Researcher: The target is an EthD domain-containing protein from Sphingobium: MFKLIGLLKKRGDVDFEYFKDYYENKHAPYASEVLPVGRDYRRNYVKRLRVNGVEVDDAFEYDVVTEMWFDDEAGYEKFAAAMANDEIRRNIISDEEKFLDRSKSVIMIVEECGSK

The starting antibody Fv, numbered sequentially along each chain, is: VH: DVQLQESGPSLVKPSQTLSLTCSVTGDSSTRAPWSWIRKFPGNRLEYMGFVHDEELTNYNPSLKSRISITRDTSKNQYYLDLNSVTTEDTATYYCANRRGAYWGQGTLVTVSA VL: DIVLTQSPATLSVTPGNSVSLSCRASQSVFLFLHWYQQKSHESPRLLIKYADELESGIPSRFSGSGSGTDFTLSINSVETEDFGMYFCQQIFGLLLTFGGGTKLEIK

A model of the two together, with the target as the first chain:
């Protein structure tokens, strides 16, 4: 399993309800249509945060943790090739700018290690 | 499951506007951007375009001056308007998603005097 | 525009035999090539996505291969329900284009 993880920040001028509604109902369906987003495409919205065993407000600087699951690196390379297409990339970025603060958002490729 | 159905006139006169409706039902009916595709006599398929929102549309450049694709999410309907038609616009018109997993049944539109 | 050329235009085959259909692109589309089947009076049906990925619900006798400019759809042991038109489609850019089709018919 090859995973892409996005730590994404909402725009400061929109509320969380708008952010989640746009992502779930407009952006994610669009992205799923124009990009090979892998076997699974998940958005994990933070409900509660604990730091040093204490529940806190506003401690985490990101609003959603996004995952794309690929069977292997070849699946990810298809995604990367789609994002390298200038027309597709510009349209994806333009749509993200309607709800995301891209300058404060991070994309990671991770090595997943699991337990039994 | 997602279901798509095209509707509209089967005959249009030259120079008029061809107007079609795609009605979408099912689990994800309001979420995916839907596209229009047509099949000419002789089995040639042409992608016409889609709409995502007012600022993010994609039209085939050969149709850019004549085409408008709009949507009404409250009715789960997508609309195709093709202006100034000629007999060369005679085709079967489909709505479909860009990935091609879902297609309507298609509607034949004949442009004839 | 990216032009897709399918060959042959018509392919006659006896059921039980295997066939390969060709699609060539005028420029590289990398892996962004889909294959569709269309039977008479039906809508197109997606078979293969991204050159080699079998669409859910499609029989395993269908397979795709290729990258760049040369692509192949293979049907192992053709069945009577497989006769009809086959189209390739590139999805590399926002302007999607289709091949002219291959008609698969009974020999």
């Amino acid at each position: 399993m090859f995973k892409l993880i996005g730590l994404l920040k909402k725009r400061g001028d929109v509320d969380f309800e708008y952010f989640k509604d746009y992502y779930e109902n407009k952006h994610a369906p669009y992205a799923s249509e124009v990009l090979p987003v892998g076997r699974d495409y998940r958005r994990n919205y933070v409900k509660r945060l604990r730091v040093n065993g204490v529940e806190v407000d506003d401690a985490f600087e990101y609003d959603v943790v996004t995952e794309m699951w690929f069977d292997d690196e070849a699946g990810y390379e298809k995604f990367a090739a789609a994002m390298a297409n200038d027309e597709i990339r510009r349209n994806i970025i333009s749509d993200e700018e309607k709800f995301l603060d891209r300058s404060k958002s991070v994309i990671m490729i991770v090595e997943e290690c699991g337990s039994k | 499951d997602v279901q798509l159905q095209e509707s509209g006139p089967s005959l249009v006169k030259p120079s008029q506007t061809l107007s079609l409706t795609c009605s979408v039902t099912g689990d994800s009916s309001t979420r995916a951007p839907w596209s229009w595709i047509r099949k000419f006599p002789g089995n040639r398929l042409e992608y016409m375009g889609f709409v995502h929102d007012e600022e993010l549309t994609n039209y085939n450049p050969s149709l850019k001056s004549r085409i408008s694709i709009t949507r009404d999410t409250s009715k789960n309907q997508y609309y195709l308007d093709l202006n100034s038609v000629t007999t060369e616009d005679t085709a079967t018109y489909y709505c479909a998603n860009r990935r091609g997993a879902y297609w309507g049944q298609g509607t034949l539109v004949t442009v004839s005097a | 525009d990216i032009v897709l050329t399918q060959s042959p235009a018509t392919l006659s085959v006896t059921p039980g035999n295997s066939v390969s259909l060709s699609c060539r692109a005028s420029q590289s589309v990398f892996l962004f090539l889909h294959w569709y089947q269309q039977k008479s009076h039906e809508s197109p049906r997606l078979l293969i996505k991204y050159a080699d990925e079998l669409e859910s619900g499609i029989p395993s006798r269908f397979s795709g291969s290729g990258s760049g400019t040369d692509f192949t759809l293979s049907i192992n042991s053709v069945e009577t329900e497989d006769f009809g038109m086959y189209f390739c489609q590139q999805i590399f850019g926002l302007l999607l284009t289709f091949g002219g089709g291959t008609k698969l018919e009974i020999k």

Where does it sit?

Modeller: On a mostly helical surface. VH covers target K26, Y30, E33 and D95, while VL meets P36, K78, A81 and A82. The structures and binding effects are all computed estimates that experiments would have to confirm.

Researcher: What does VL Y50W do in CDR-L2?

Modeller: Predicted affinity decreases sharply. The tyrosine rests against target P36 and K78, and the tryptophan mutant has no reliable pose to show what replaces those contacts.

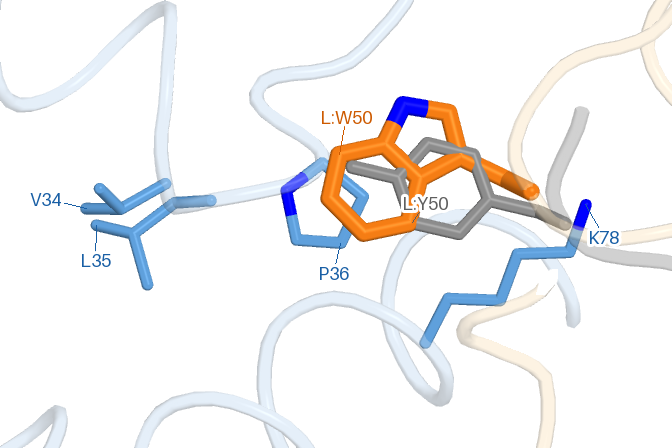
VL Y50W near target P36 and K78, with the old side chain gray, the new one orange and target residues blue. Dashes in these pictures mark polar contacts in a single prediction; the text follows the consensus of the predictions, so the two can differ.

Researcher: And VH R31S+N97K with VL F32L+F92L?

Modeller: Predicted binding is about the same. VH S31 removes a positive charge near target R43 and contacts N25, while VH K97 trades a hydrogen bond to E33 for a salt bridge. VL L32 keeps the phenylalanine's packing partners, but VL L92 loses a backbone hydrogen bond to target N85. Gains and losses may cancel, and the starting design remains the parent.

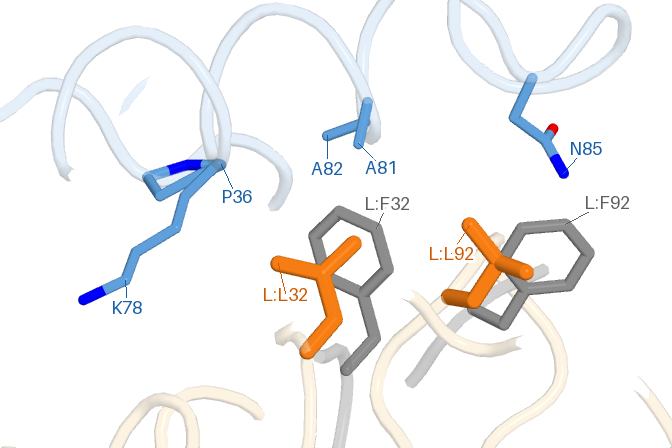
VL F32L+F92L beside target K78, A81, A82 and N85.

Researcher: What about VH H52Y in CDR-H2?

Modeller: It comes out far behind in the prediction. The histidine lies against target K26, Y30 and D95 and hydrogen-bonds to D95. The mutant cannot be placed with confidence, so the cause is unclear.

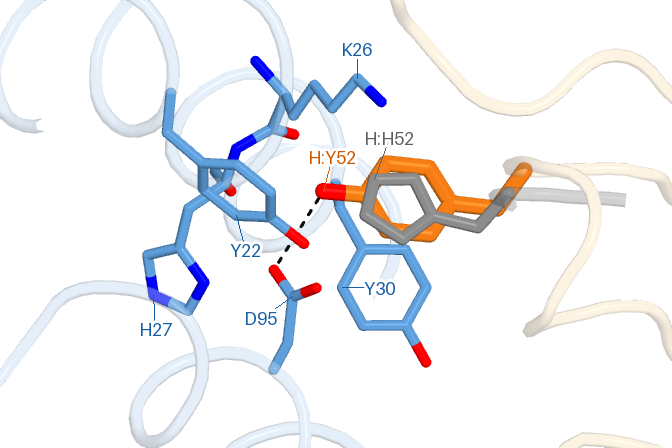
VH H52Y among target K26, Y30 and D95.

Researcher: And that change within VH F50M+H52Y+N97H, with VL F32V?

Modeller: Predicted binding is much weaker, with no dependable pose. Besides VH H52, this replaces VH F50 against target Y30, VH N97 at E33 and VL F32 over K78, A81 and A82. No single change can be blamed.

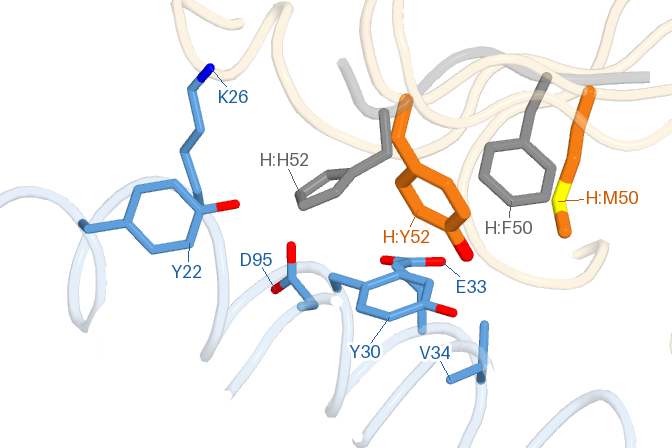
VH F50M+H52Y near target K26, Y30, E33 and D95.

Researcher: How does VL G93S in CDR-L3 fare?

Modeller: Predicted affinity is essentially unchanged, so the parent stays. Glycine only grazes target N85 and serine only grazes E87, suggesting a peripheral position.

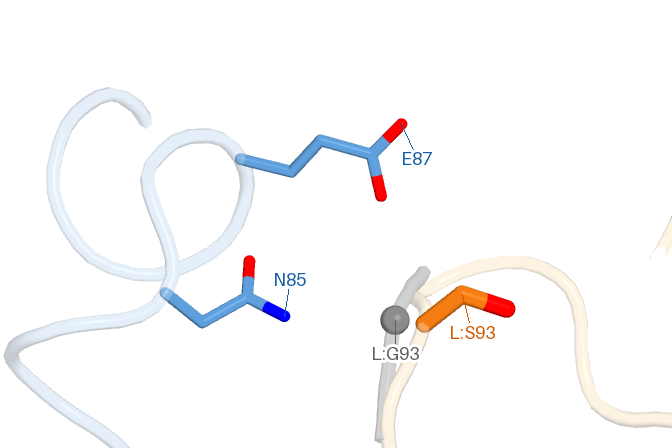
VL G93S beside target N85 and E87.

Researcher: What of VH F50W+H52I+R98W with VL L94H?

Modeller: That mutant underperforms badly in silico, and its placement is uncertain. The original VH residues engage target Y30, D95, E33 and V34, and VL L94 meets E87. The changes' separate effects are unknown.

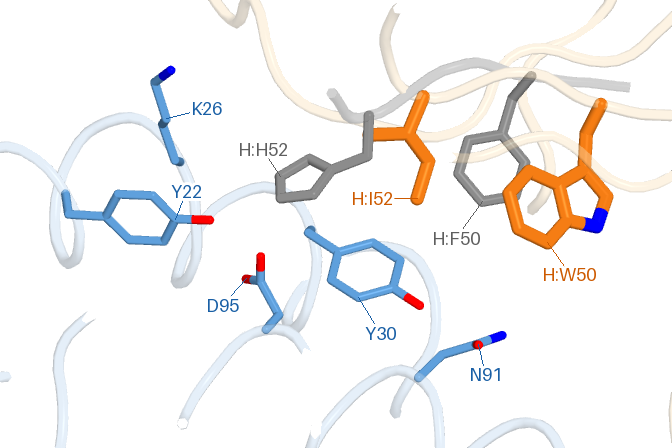
VH F50W+H52I near target K26, Y30 and D95.

Researcher: And VH T30A+P33I+R99Q with VL F30N?

Modeller: Predicted affinity increases, and this becomes the parent. In CDR-H3, Q99 keeps the arginine's backbone hydrogen bond to target E33 and adds one from its side chain to E33's backbone. In CDR-H1, I33 lies against target Y30 and E33, as proline did. VH A30 makes no lasting contact, and VL N30 just brushes target A81. The glutamine's neutral amide plausibly helps, but its effect is not isolated.

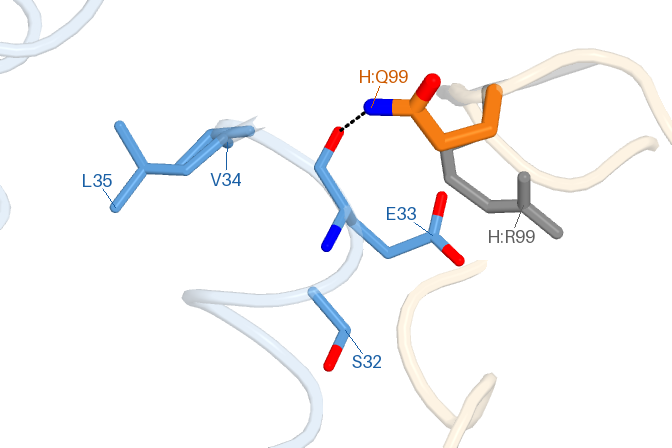
VH R99Q alongside target S32, E33, V34 and L35.

Researcher: What happens with VL L31A+F32H in CDR-L1?

Modeller: Predicted binding is stronger, and both changes carry forward. The smaller VL A31 still reaches target K78. Where phenylalanine covered A81 and A82, VL H32 leans on K78 and hydrogen-bonds to its backbone, which a phenyl ring cannot do. Hydrogen bonds also appear from VH Q99 to target S32 and from the VL Y50 backbone to K78, while VL F92 loses its bond to N85. The pair may let the loops settle better around K78.

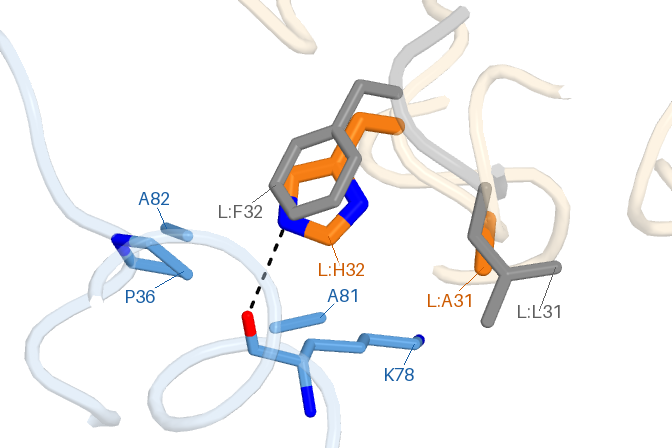
VL L31A+F32H near target K78, A81 and A82.

Researcher: How does VL Y50W do on this parent?

Modeller: Its predicted affinity is lower, so tyrosine stays. Tryptophan preserves the contacts with target P36 and K78 and even reaches L35. The contacts do not explain the loss.

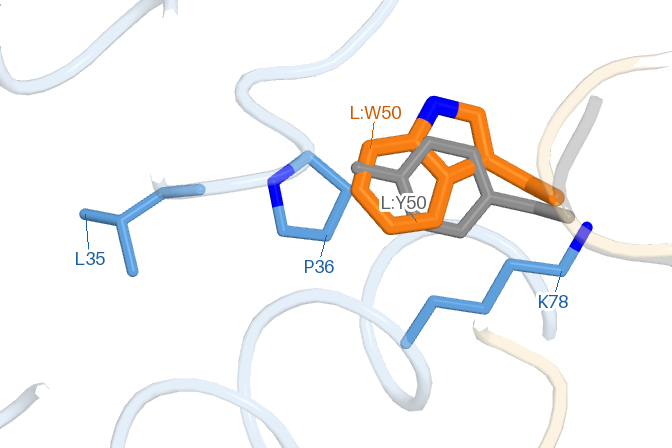
VL Y50W beside target L35, P36 and K78.

Researcher: And VH L56Q in CDR-H2?

Modeller: It comes out about level in the prediction and is not kept. Leucine's packing against target N91 and D95 gives way to a hydrogen bond with the N91 backbone, and VH R31 and VL H32 gain some packing. The exchange appears roughly even.

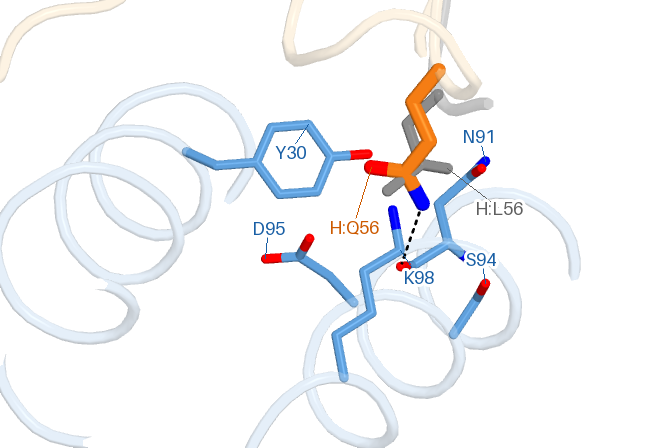
VH L56Q near target Y30, N91 and D95.

Researcher: What does VH Q99Y do?

Modeller: Predicted binding is weaker. Tyrosine retains the bond from its own backbone to target E33 but loses glutamine's side-chain bonds to the S32 and E33 backbone. Some packing by VH I33 and H52 also goes. A slim amide seems to suit this stretch of main chain better than a bulky ring.

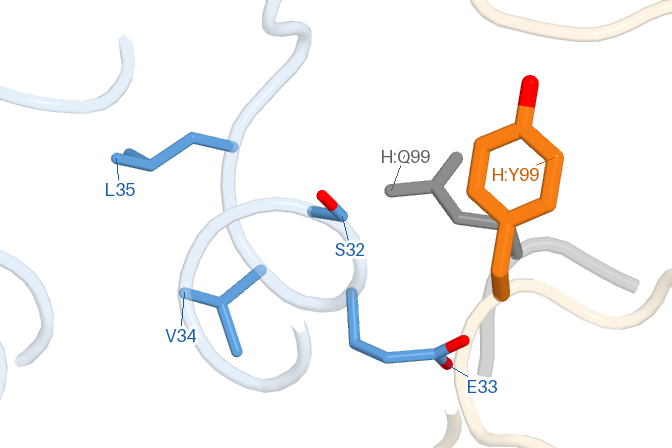
VH Q99Y alongside target S32, E33 and V34.

Researcher: And VL Y50K?

Modeller: Predicted affinity is far lower, and no convincing pose emerges. Lysine removes the ring lying against target P36 and K78, and its positive charge might repel K78.

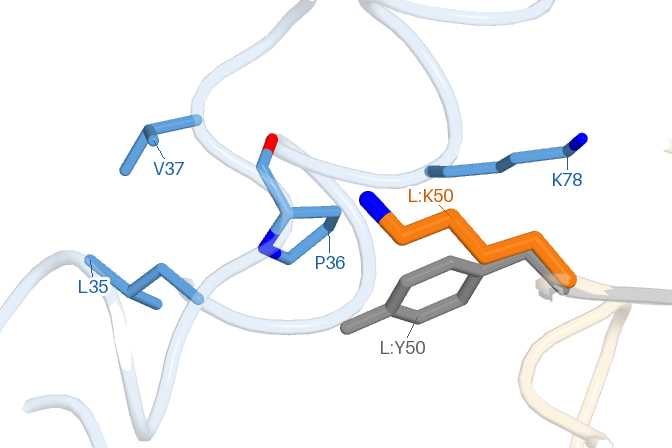
VL Y50K laid onto the parent's pose, near target P36 and K78.

Researcher: How about VH R98I in CDR-H3?

Modeller: A large decrease in predicted affinity follows. Arginine hydrogen-bonds with target E33 through both backbone and side chain, and lies along E33 and V34. A short, branched hydrocarbon cannot supply that side-chain bond, though without a trustworthy pose this reason is tentative.

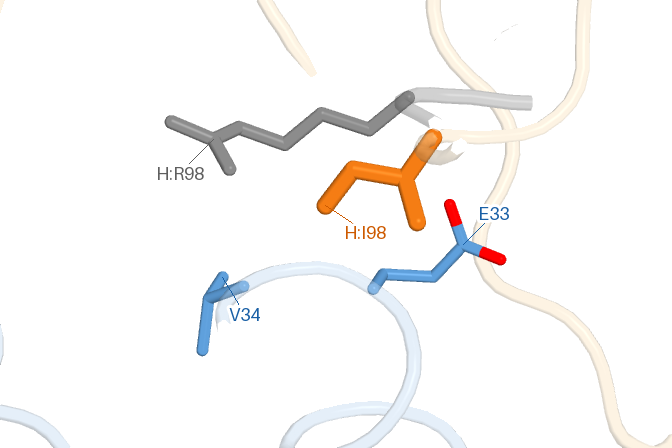
VH R98I laid onto the parent's pose, beside target E33 and V34.

Researcher: And VH H52N+R98K+Q99P with VL Y50G?

Modeller: In silico it underperforms heavily, with no settled placement. Proline lacks the amide that bonds to target S32 and E33, and glycine offers no side chain to P36 and K78. The VH H52 and R98 contacts are at stake too, so any of the changes could contribute.

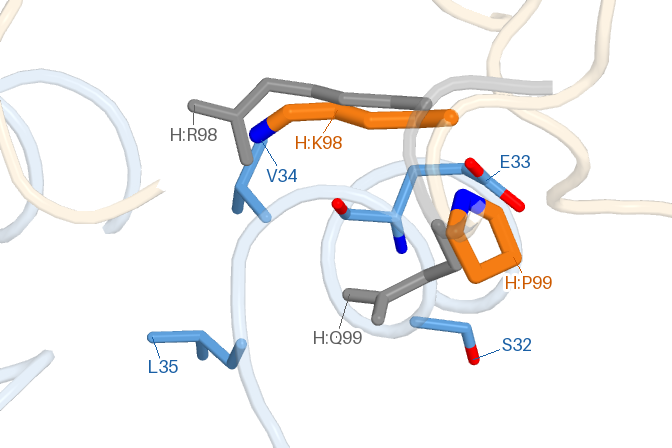
VH R98K+Q99P laid onto the parent's pose, near target S32, E33 and V34.

Researcher: What does VH H52Y do on the current parent?

Modeller: It comes out ahead in the prediction and becomes the parent. Tyrosine keeps histidine's packing against target K26, Y30 and D95 and its hydrogen bond to D95, adding a bond to the K26 backbone. VH R31 takes over from VH I33 against target P29, and VH L56 leaves D95. The same change fares far worse on the starting design, so the intervening changes may allow a pose that uses tyrosine's longer reach.

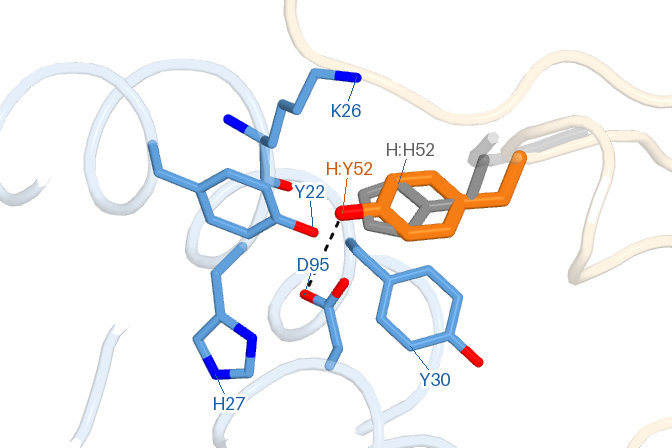
VH H52Y among target Y22, K26, Y30 and D95.

Researcher: And VH G100R with VL Y50W?

Modeller: Predicted binding is far weaker, and the pose is unresolved. VH G100 in CDR-H3 has no stable target contact, whereas VL Y50 meets P36 and K78. Tryptophan is unfavorable alone on earlier parents, but arginine's share is unknown.

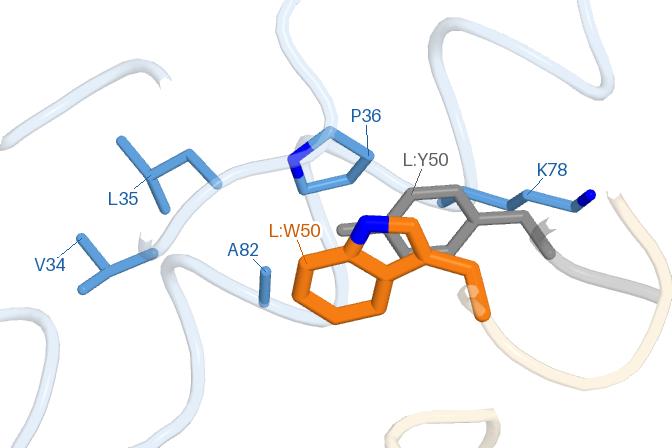
VL Y50W near target L35, P36 and K78.

Researcher: Which design is best overall?

Modeller: The one carrying VH T30A+P33I+H52Y+R99Q and VL F30N+L31A+F32H: VH: DVQLQESGPSLVKPSQTLSLTCSVTGDSSARAIWSWIRKFPGNRLEYMGFVYDEELTNYNPSLKSRISITRDTSKNQYYLDLNSVTTEDTATYYCANRQGAYWGQGTLVTVSA VL: DIVLTQSPATLSVTPGNSVSLSCRASQSVNAHLHWYQQKSHESPRLLIKYADELESGIPSRFSGSGSGTDFTLSINSVETEDFGMYFCQQIFGLLLTFGGGTKLEIK

Its predicted affinity is much higher than the starting design's, and its interface is modelled with moderate confidence.

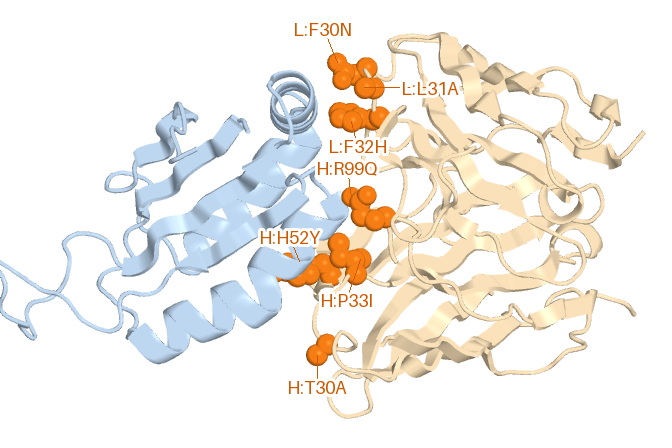
The whole final complex, target pale blue and binder pale orange, with side chains that differ from the start as orange spheres.

Researcher: What does this target want from a binder?

Modeller: The predictions favor hydrogen bonds to the target's backbone, supported by packing. Around target S32 and E33, that means polar side chains: VH N97, R98 and Q99. Between target K26, Y30 and D95, they favor a hydrogen-bonding ring at VH 52, with tyrosine preferred only alongside the other retained changes. Target K78 is surrounded by VL Y50, the small A31 paired with H32, and salt bridges from VL D52 and E53, whose importance is untested.

VH 56 tolerates glutamine and VL 93 serine. The predictions argue against tryptophan or lysine at VL 50, isoleucine at VH 98, tyrosine at VH 99, and replacing several of these central residues at once.